# Side-chain replacements in a minibinder against Chryseobacterium glyoxalase

The target is a glyoxalase from Chryseobacterium.

Target sequence: MLNKTDLRENLSIPASDDTGPIEVFQNQILRPVLKLQNEIFLMLFQDYAGSKIPDFNSLTTDKKINFIEQSLRKDHALRNIFIGMTIGMFTADEMKTYIPDKNVFNKRIITMLTERLKSQMKLM

Starting binder sequence: MSDEERARILSDAAYLGMLYNGASSRRDVRRAYRFVTRLYFRALGLSDAAAEAYMAEFDADDDD

In silico complex, binder last:
């Protein structure tokens, strides 16, 4: 039995009447999946950054922010890893919602991850 | 669920997600899989040797 959903923390974010289906998926599916893997995403990025810049953690805040943004903008292999780790956790029903709007959701995943990394750079 | 079972579930899920996304060649996806598997095992307090053993097991199954 695959226990992917058993790994998730239950982050039930109430939808408003005005919340569209993409925002519903973002709040109900993407946020819990990204939170589930938050620690590993930080470790992954720290390992990646260390391979590029040996003293990454000693950089100024502005330099760390710029490196995070440029890496996720320009490194397609890194993006494929993050997207794969994220969508790999979806149930079949969640994949049915994701597939028709794949490009939109992939951009949301990268944006949300970029913001998570920037907000948590002290932990790196 | 043991930490190793959790790490294996996360590793398998990531592999399938990267294959589906299709942004990289199968060889590049395998390289990324090995990288991510080591991170999952390390994050859950498992040894590098345990990660290598799982990846060797995975490679044997995939070669069939």
């Amino acid at each position: 039995m695959l226990n992917k959903t058993d790994l998730r923390e239950n982050l039930s974010i109430p939808a408003s009447d005005d919340t569209g289906p993409i925002e519903v998926f973002q709040n109900q599916i993407l946020r819990p999946v990204l939170k589930l893997q938050n620690e590993i995403f930080l470790m992954l990025f720290q390992d990646y950054a260390g391979s590029k810049i040996p003293d990454f953690n000693s950089l100024t805040t502005d330099k760390k922010i710029n490196f995070i943004e440029q890496s996720l903008r320009k490194d397609h292999a890194l993006r494929n890893i993050f997207i794969g780790m994220t969508i790999g956790m979806f149930t079949a029903d969640e994949m049915k919602t994701y597939i028709p709007d794949k490009n939109v959701f992939n951009k949301r995943i990268i944006t949300m991850l970029t913001e998570r990394l920037k907000s948590q750079m002290k932990l790196m | 669920m043991s930490d190793e079972e959790r790490a294996r579930i996360l590793s398998d899920a990531a592999y399938l997600g990267m294959l589906y996304n299709g942004a990289s060649s199968r060889r590049d996806v395998r390289r990324a899989y090995r990288f991510v598997t080591r991170l999952y095992f390390r994050a859950l307090g498992l040894s590098d040797a345990a990660a290598e053993a799982y990846m060797a097991e995975f490679d044997a199954d995939d070669d069939d």

Every verdict on binding is a prediction from a modeled interface: structures and outcomes alike are computed, not measured.

## A13→S, R42→M and A43→K

In the starting binder, A13 on helix 1 rests on target G88. On helix 2, R42 touches target M43, and A43 touches target I40 and M43. In this variant, the binder's predicted hold on the target is weaker, so the parent sequence stays.

S13 meets target M89 instead, M42 keeps target M43, and K43 retains only target I40. Despite some gains elsewhere, binder Y40 loses target M85. A charged lysine may suit this hydrophobic patch poorly, though its effect is not isolated.

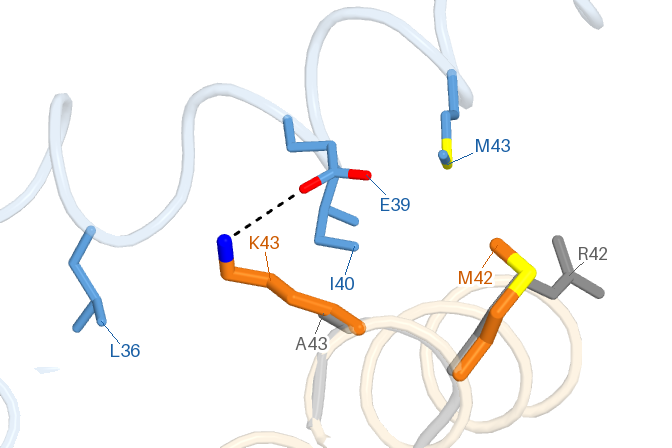
A43→K and R42→M near target L36, E39, I40 and M43, with the old binder overlaid on the new pose, old side chains gray, new ones orange and target residues blue. These views use one predicted model apiece and draw its polar contacts as dashes; the text goes by what most predictions agree on, which may be fewer bonds.

## A13→Q, Y20→V and V36→E

Binder A13 touches target G88, Y20 lies against target I87, M95 and K102, and V36 meets target M85. Introducing these replacements sharply lowers predicted affinity, and they are dropped.

The model finds no reliable placement for the binder. Valine probably cannot cover the surface that tyrosine does, and glutamate would bring a charge against a nonpolar methionine.

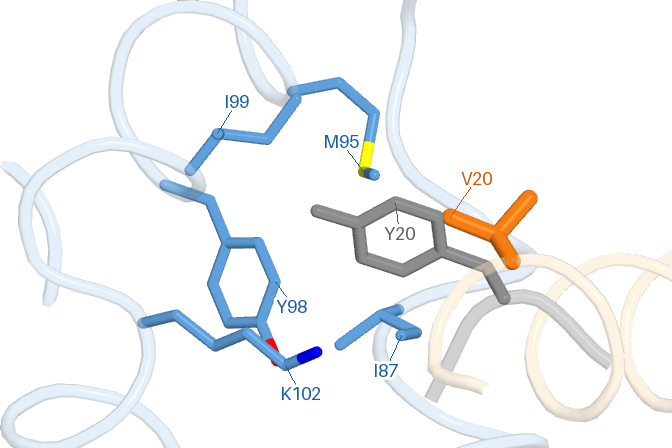
Y20→V overlaid on the parent pose, with target I87, M95, Y98, I99 and K102.

## I9→V, M18→L and F35→E

Binder I9 grazes the target's N-terminal stretch, M18 covers target I81 and G84, and F35 rests on target L44 and D47. Carrying these replacements, the modeled complex appears less stable than that of the parent sequence, which is retained.

V9 settles against target L2, K4 and L7, but L18 keeps only target I81, and E35 sits near the like charge of target D47. Binder A13, A14 and A23 also lose contacts. Repulsion and thinner packing plausibly outweigh the gains.

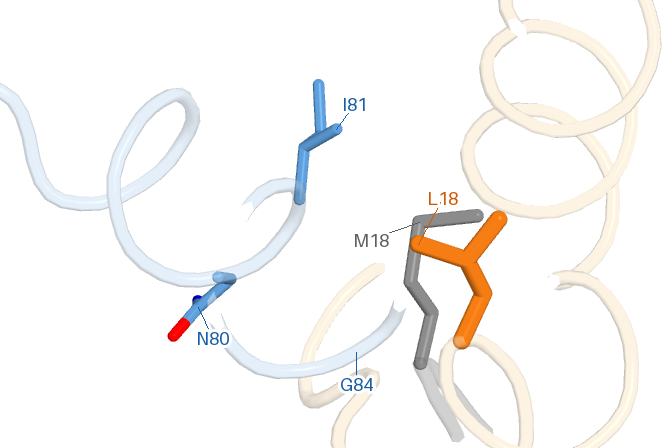
M18→L beside target N80, I81 and G84.

## G17→K, F35→H and Y40→A

Binder G17 lightly brushes target G84, I87 and G88, while F35 contacts target L44 and D47. Binder Y40 hydrogen-bonds to target Q37 and also leans on target I40 and M85. Predicted engagement of the target by this variant wanes steeply, and the parent sequence stands.

No dependable pose emerges. Alanine removes both the ring and the hydroxyl at position 40, and lysine may not fit where glycine faces the target helix.

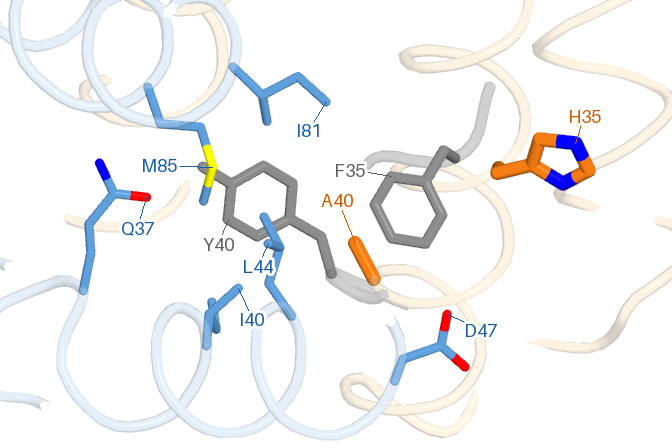
Y40→A and F35→H overlaid on the parent pose, with target Q37, I40, L44, D47, I81 and M85.

## R6→Q, R42→P and A43→G

Binder R6 touches target L7, R42 touches target M43, and A43 meets target I40 and M43. In this design, the binder's computed hold is far weaker, so nothing carries forward.

Q6 still reaches target L7, but P42 has no lasting contact and G43 only skims target I40. Binder M18 also loses target G84. Adjacent proline and glycine, both poor helix formers, probably loosen this part of helix 2.

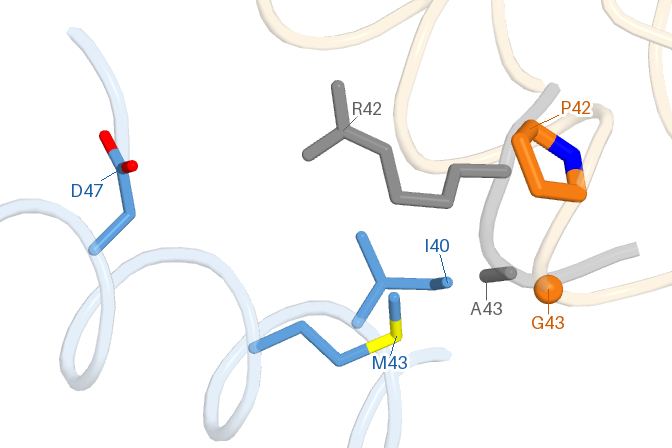
A43→G and R42→P with target I40, M43 and D47.

## A13→T and A14→M

These neighboring alanines on binder helix 1 face target G88 and M85, respectively. Introducing the pair of replacements greatly lowers expected affinity, and the parent sequence is kept.

The binder's position becomes uncertain. Methionine may be too large for the space at position 14, and the branched threonine is less comfortable in a helix than alanine.

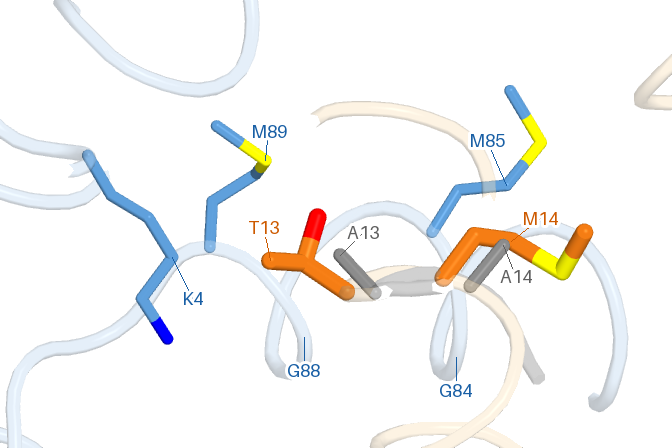
A13→T and A14→M with target K4, G84, M85, G88 and M89.

## A13→S, A14→P and F35→Q

Binder A13 and A14 sit on target G88 and M85, and F35 sits on target L44 and D47. With these replacements, the modeled complex appears much less stable than that of the parent sequence, and the design is set aside.

There is no trustworthy pose to inspect. Proline likely distorts helix 1, while glutamine offers target L44 less nonpolar surface than phenylalanine does.

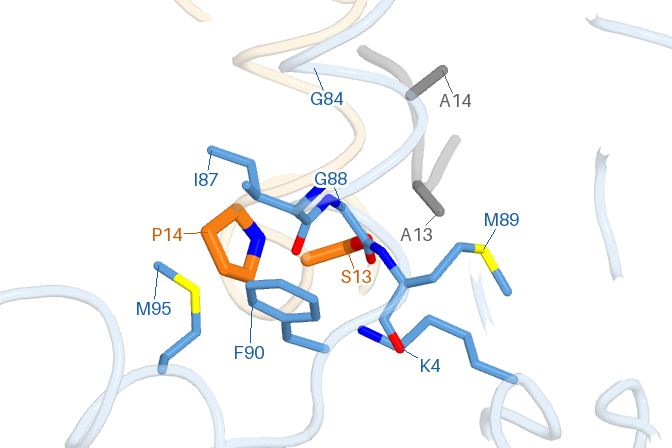
A13→S and A14→P overlaid on the parent pose, with target residues including G84, I87, G88 and M89.

## M18→K and A43→G

Binder M18 spans target I81 and G84, and A43 contacts target I40 and M43. Modeled engagement of the target falls steeply, leaving the parent sequence in place.

The model cannot settle on a pose. Lysine has roughly methionine's reach, but its charge may be costly to bury beside target I81. Glycine may add to the loss by removing a contacting methyl group and softening helix 2.

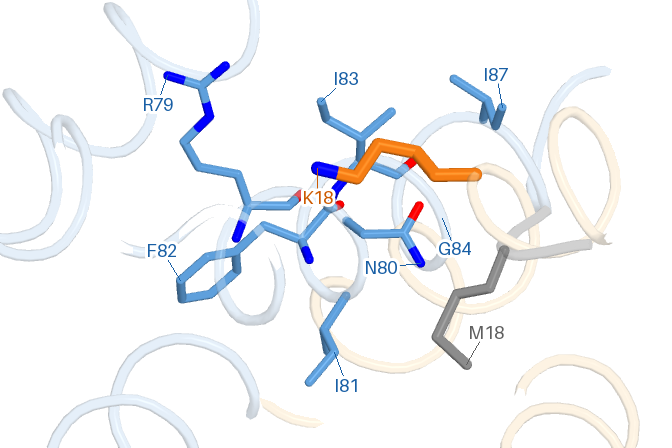
M18→K overlaid on the parent pose, with target residues including N80, I81, I83 and G84.

## N21→H and D64→A

Binder N21, on helix 1, hydrogen-bonds to target N80 and N106 and touches target I83. The binder's terminal D64 has no persistent contact. In this variant, the predicted hold on the target is stronger, and the design becomes the parent sequence.

H21 keeps the bond to target N80 and the contact with target I83, trading the bond to target N106 for packing against N80. A polar ring may suit this partly polar site because it can bond and pack at once. A contribution from D64→A cannot be excluded.

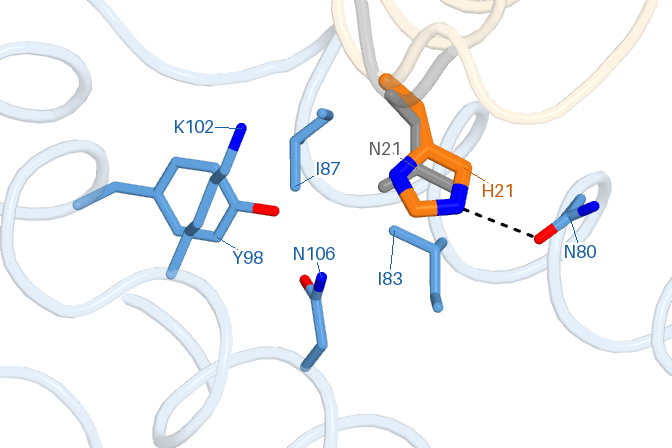
N21→H among target N80, I83, I87, Y98, K102 and N106.

## A13→W, Y33→M and M55→I

Binder A13 rests on target G88, whereas Y33 on helix 2 and M55 on helix 3 make no regular target contact. Introducing these replacements raises predicted affinity, and all three join the parent sequence.

W13 reaches target L2, K4, L7 and M89, while M33 and I55 remain off the interface. Binder R6 loses its packing against target L7, and target I40 gains binder L39 as it loses binder A43. The broad indole ring probably helps by bridging the target's N-terminal stretch and M89, although the accompanying replacements could also matter.

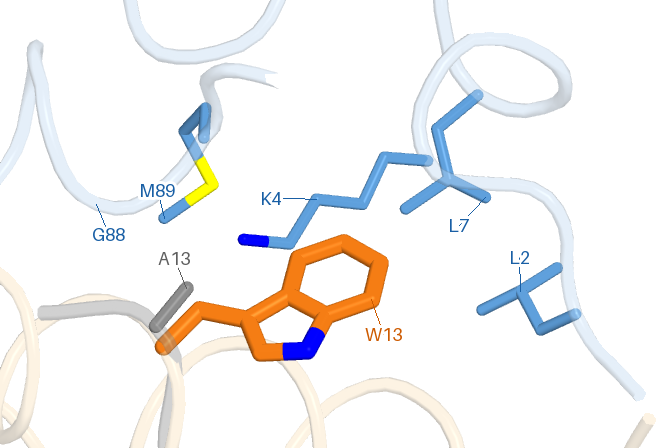
A13→W with target L2, K4, L7, G88 and M89.

## L16→P and D62→L

Neither L16 on binder helix 1 nor D62 on helix 3 touches the target consistently. Carrying both replacements, the computed complex appears far less stable than that of the parent sequence, so both are discarded.

The new residues also stay off the target, yet binder A14 loses target M85, and H21 loses its bond and packing with target N80. Contacts gained by binder M18, Y20 and F35 do not appear to compensate. Proline probably disturbs helix 1 and displaces its binding face.

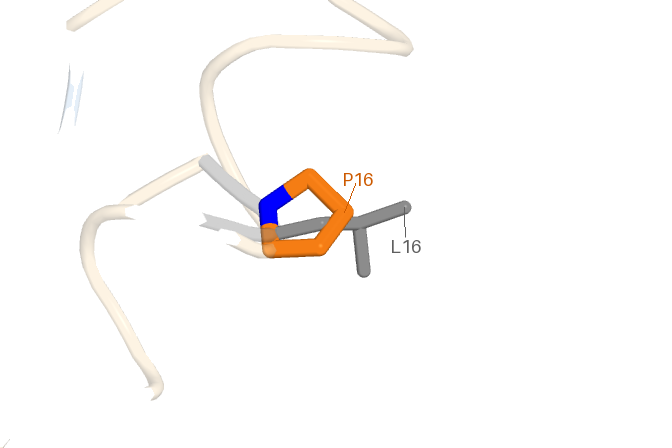
L16→P, with no target residue near enough to be drawn.

## R6→Q, M18→Y and A43→T

In the current parent sequence, R6 just grazes target L7, M18 covers target I81 and G84, and A43 touches target E39. Predicted engagement by this variant drops sharply, and it is not kept.

No pose is reliable. A rigid tyrosine ring may fail to follow the surface that flexible methionine fits, and threonine may crowd position 43 or weaken its helix.

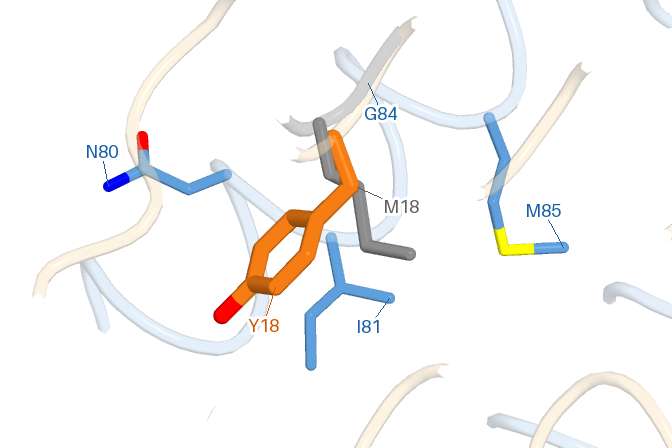
M18→Y beside target N80, I81, G84 and M85.

## M1→I, A14→L and A23→R

The binder's loop residues M1 and A23 touch target L2 and N80, respectively, and A14 meets target M85. In this design, the binder's expected hold is much weaker, and the parent sequence stays.

The model gives no firm placement. Leucine, like methionine earlier, may overfill position 14, though a long arginine beside target N80 could also interfere.

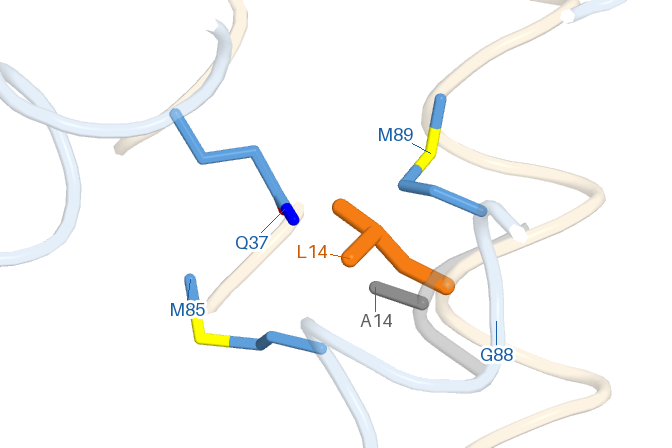
A14→L with target Q37, M85, G88 and M89.

## D3→P, D28→E and D61→A

These aspartates lie on binder helices 1, 2 and 3, and none has a sustained target contact. Introducing the replacements raises computed affinity, and this design becomes the parent sequence.

The new residues likewise stay clear of the target, so contacts do not explain the gain. One possibility is an effect on the binder's own fold, since proline is often well tolerated in the first turn of a helix.

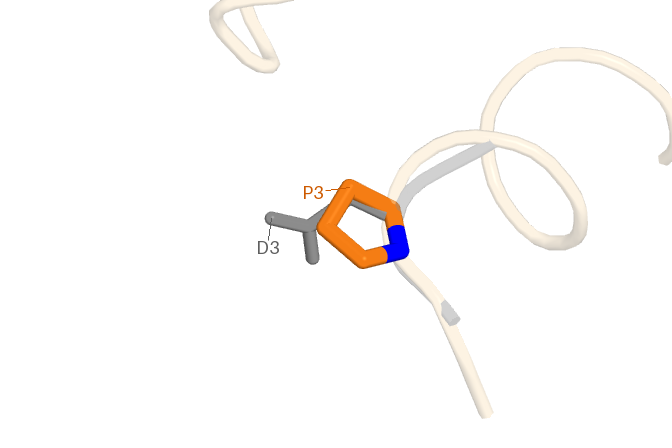
D3→P, with no target residue within drawing distance.

## A32→L, L39→Q and R42→I

Along binder helix 2, A32 touches target I81, L39 nestles among target I40, M43 and L44, and R42 meets target M43. With these replacements, the modeled complex appears far less stable than that of the parent sequence, which is retained.

The pose is too uncertain to read. Glutamine would put a polar amide into a hydrophobic cluster, and leucine may need more room than position 32 offers.

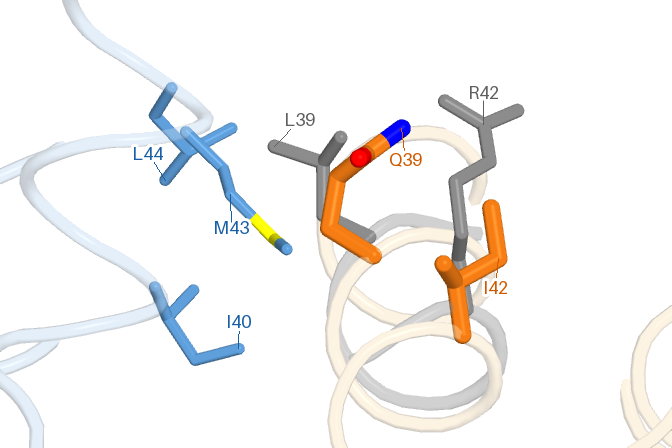
L39→Q and R42→I with target I40, M43 and L44.

## F35→M, R42→W and A43→L

Binder F35 lies on target L44 and D47, while R42 and A43 both touch target M43. Predicted engagement of the target wanes greatly, and the replacements are dropped.

The binder shifts. M35 keeps only target L44, W42 stays on target M43, and L43 meets target E39 and I40, while binder Y40 loses target M85. Added bulk at 42 and 43 may lever helix 2 out of position, and losing the ring at 35 may compound this.

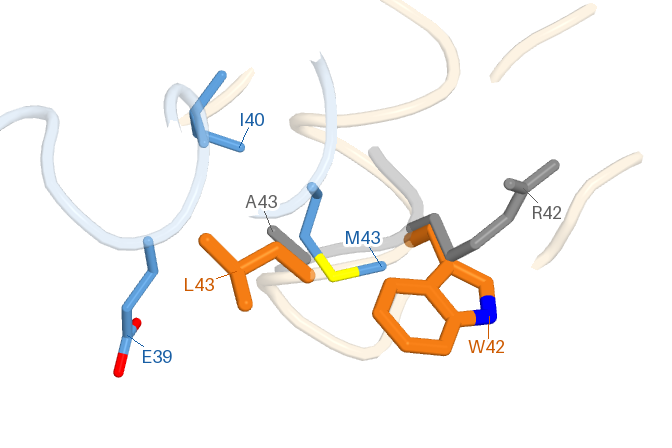
A43→L and R42→W with target E39, I40 and M43.

## I9→M, L10→P and A14→Q

On binder helix 1, I9 touches target L2, L10 touches target M89, and A14 touches target M85. In this variant, the binder's modeled hold is far weaker, and the parent sequence stands.

No credible pose results. Proline likely disrupts the helix while removing a hydrophobic contact, and glutamine may be too large and polar for position 14.

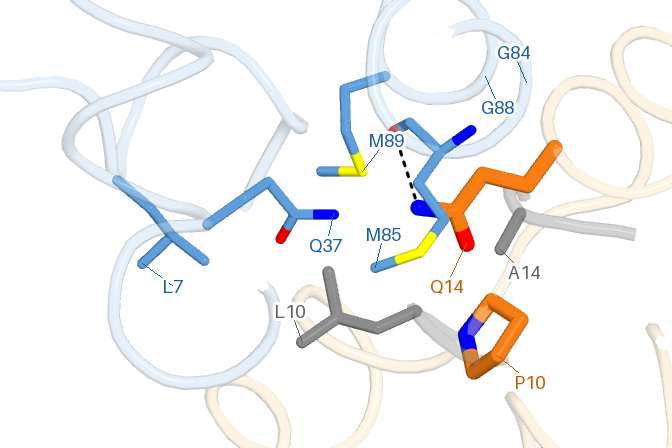
A14→Q and L10→P with target L7, Q37, G84, M85, G88 and M89.

## The resulting binder

The best design overall comes from D3→P, D28→E and D61→A, added to N21→H, D64→A, A13→W, Y33→M and M55→I. It is predicted to bind far better than the starting binder, and its interface is modeled with confidence.

Final binder sequence: MSPEERARILSDWAYLGMLYHGASSRREVRRAMRFVTRLYFRALGLSDAAAEAYIAEFDAADDA

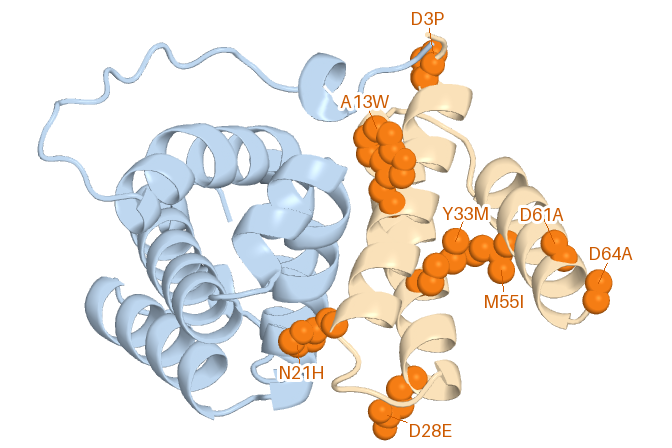
The whole final complex, with the target pale blue, the binder pale orange and side chains that differ from the start as orange spheres.

## What the predictions favor against this target

The predictions favor two intact helices presenting a mostly hydrophobic face, with hydrogen bonds to target N80 and Q37. Because every design combines replacements, the preferences at single positions are inferences.

On binder helix 1, they favor a large aromatic at 13, reaching target L2, K4, L7 and M89, beside a small alanine at 14 against target M85. Two adjacent alanines can thus differ greatly in the room they appear to have. Flexible methionine suits position 18, over target I81 and G84, and histidine suits 21, at target N80. Binder L10 covers target M89, and Y20 covers target I87, M95 and I99.

On binder helix 2, the favored side chains are F35 against target L44, nonpolar V36 against target M85, L39 among target I40, M43 and L44, and Y40 bonded to target Q37. Binder A32, R42 and A43 are best left as they are on this evidence.

The predictions argue against proline within these helices beyond the first turn, even away from the interface. They also disfavor extra bulk at binder positions 14, 17 and 32, charged or polar side chains at 18, 36 and 39, and an acid at 35 facing target D47.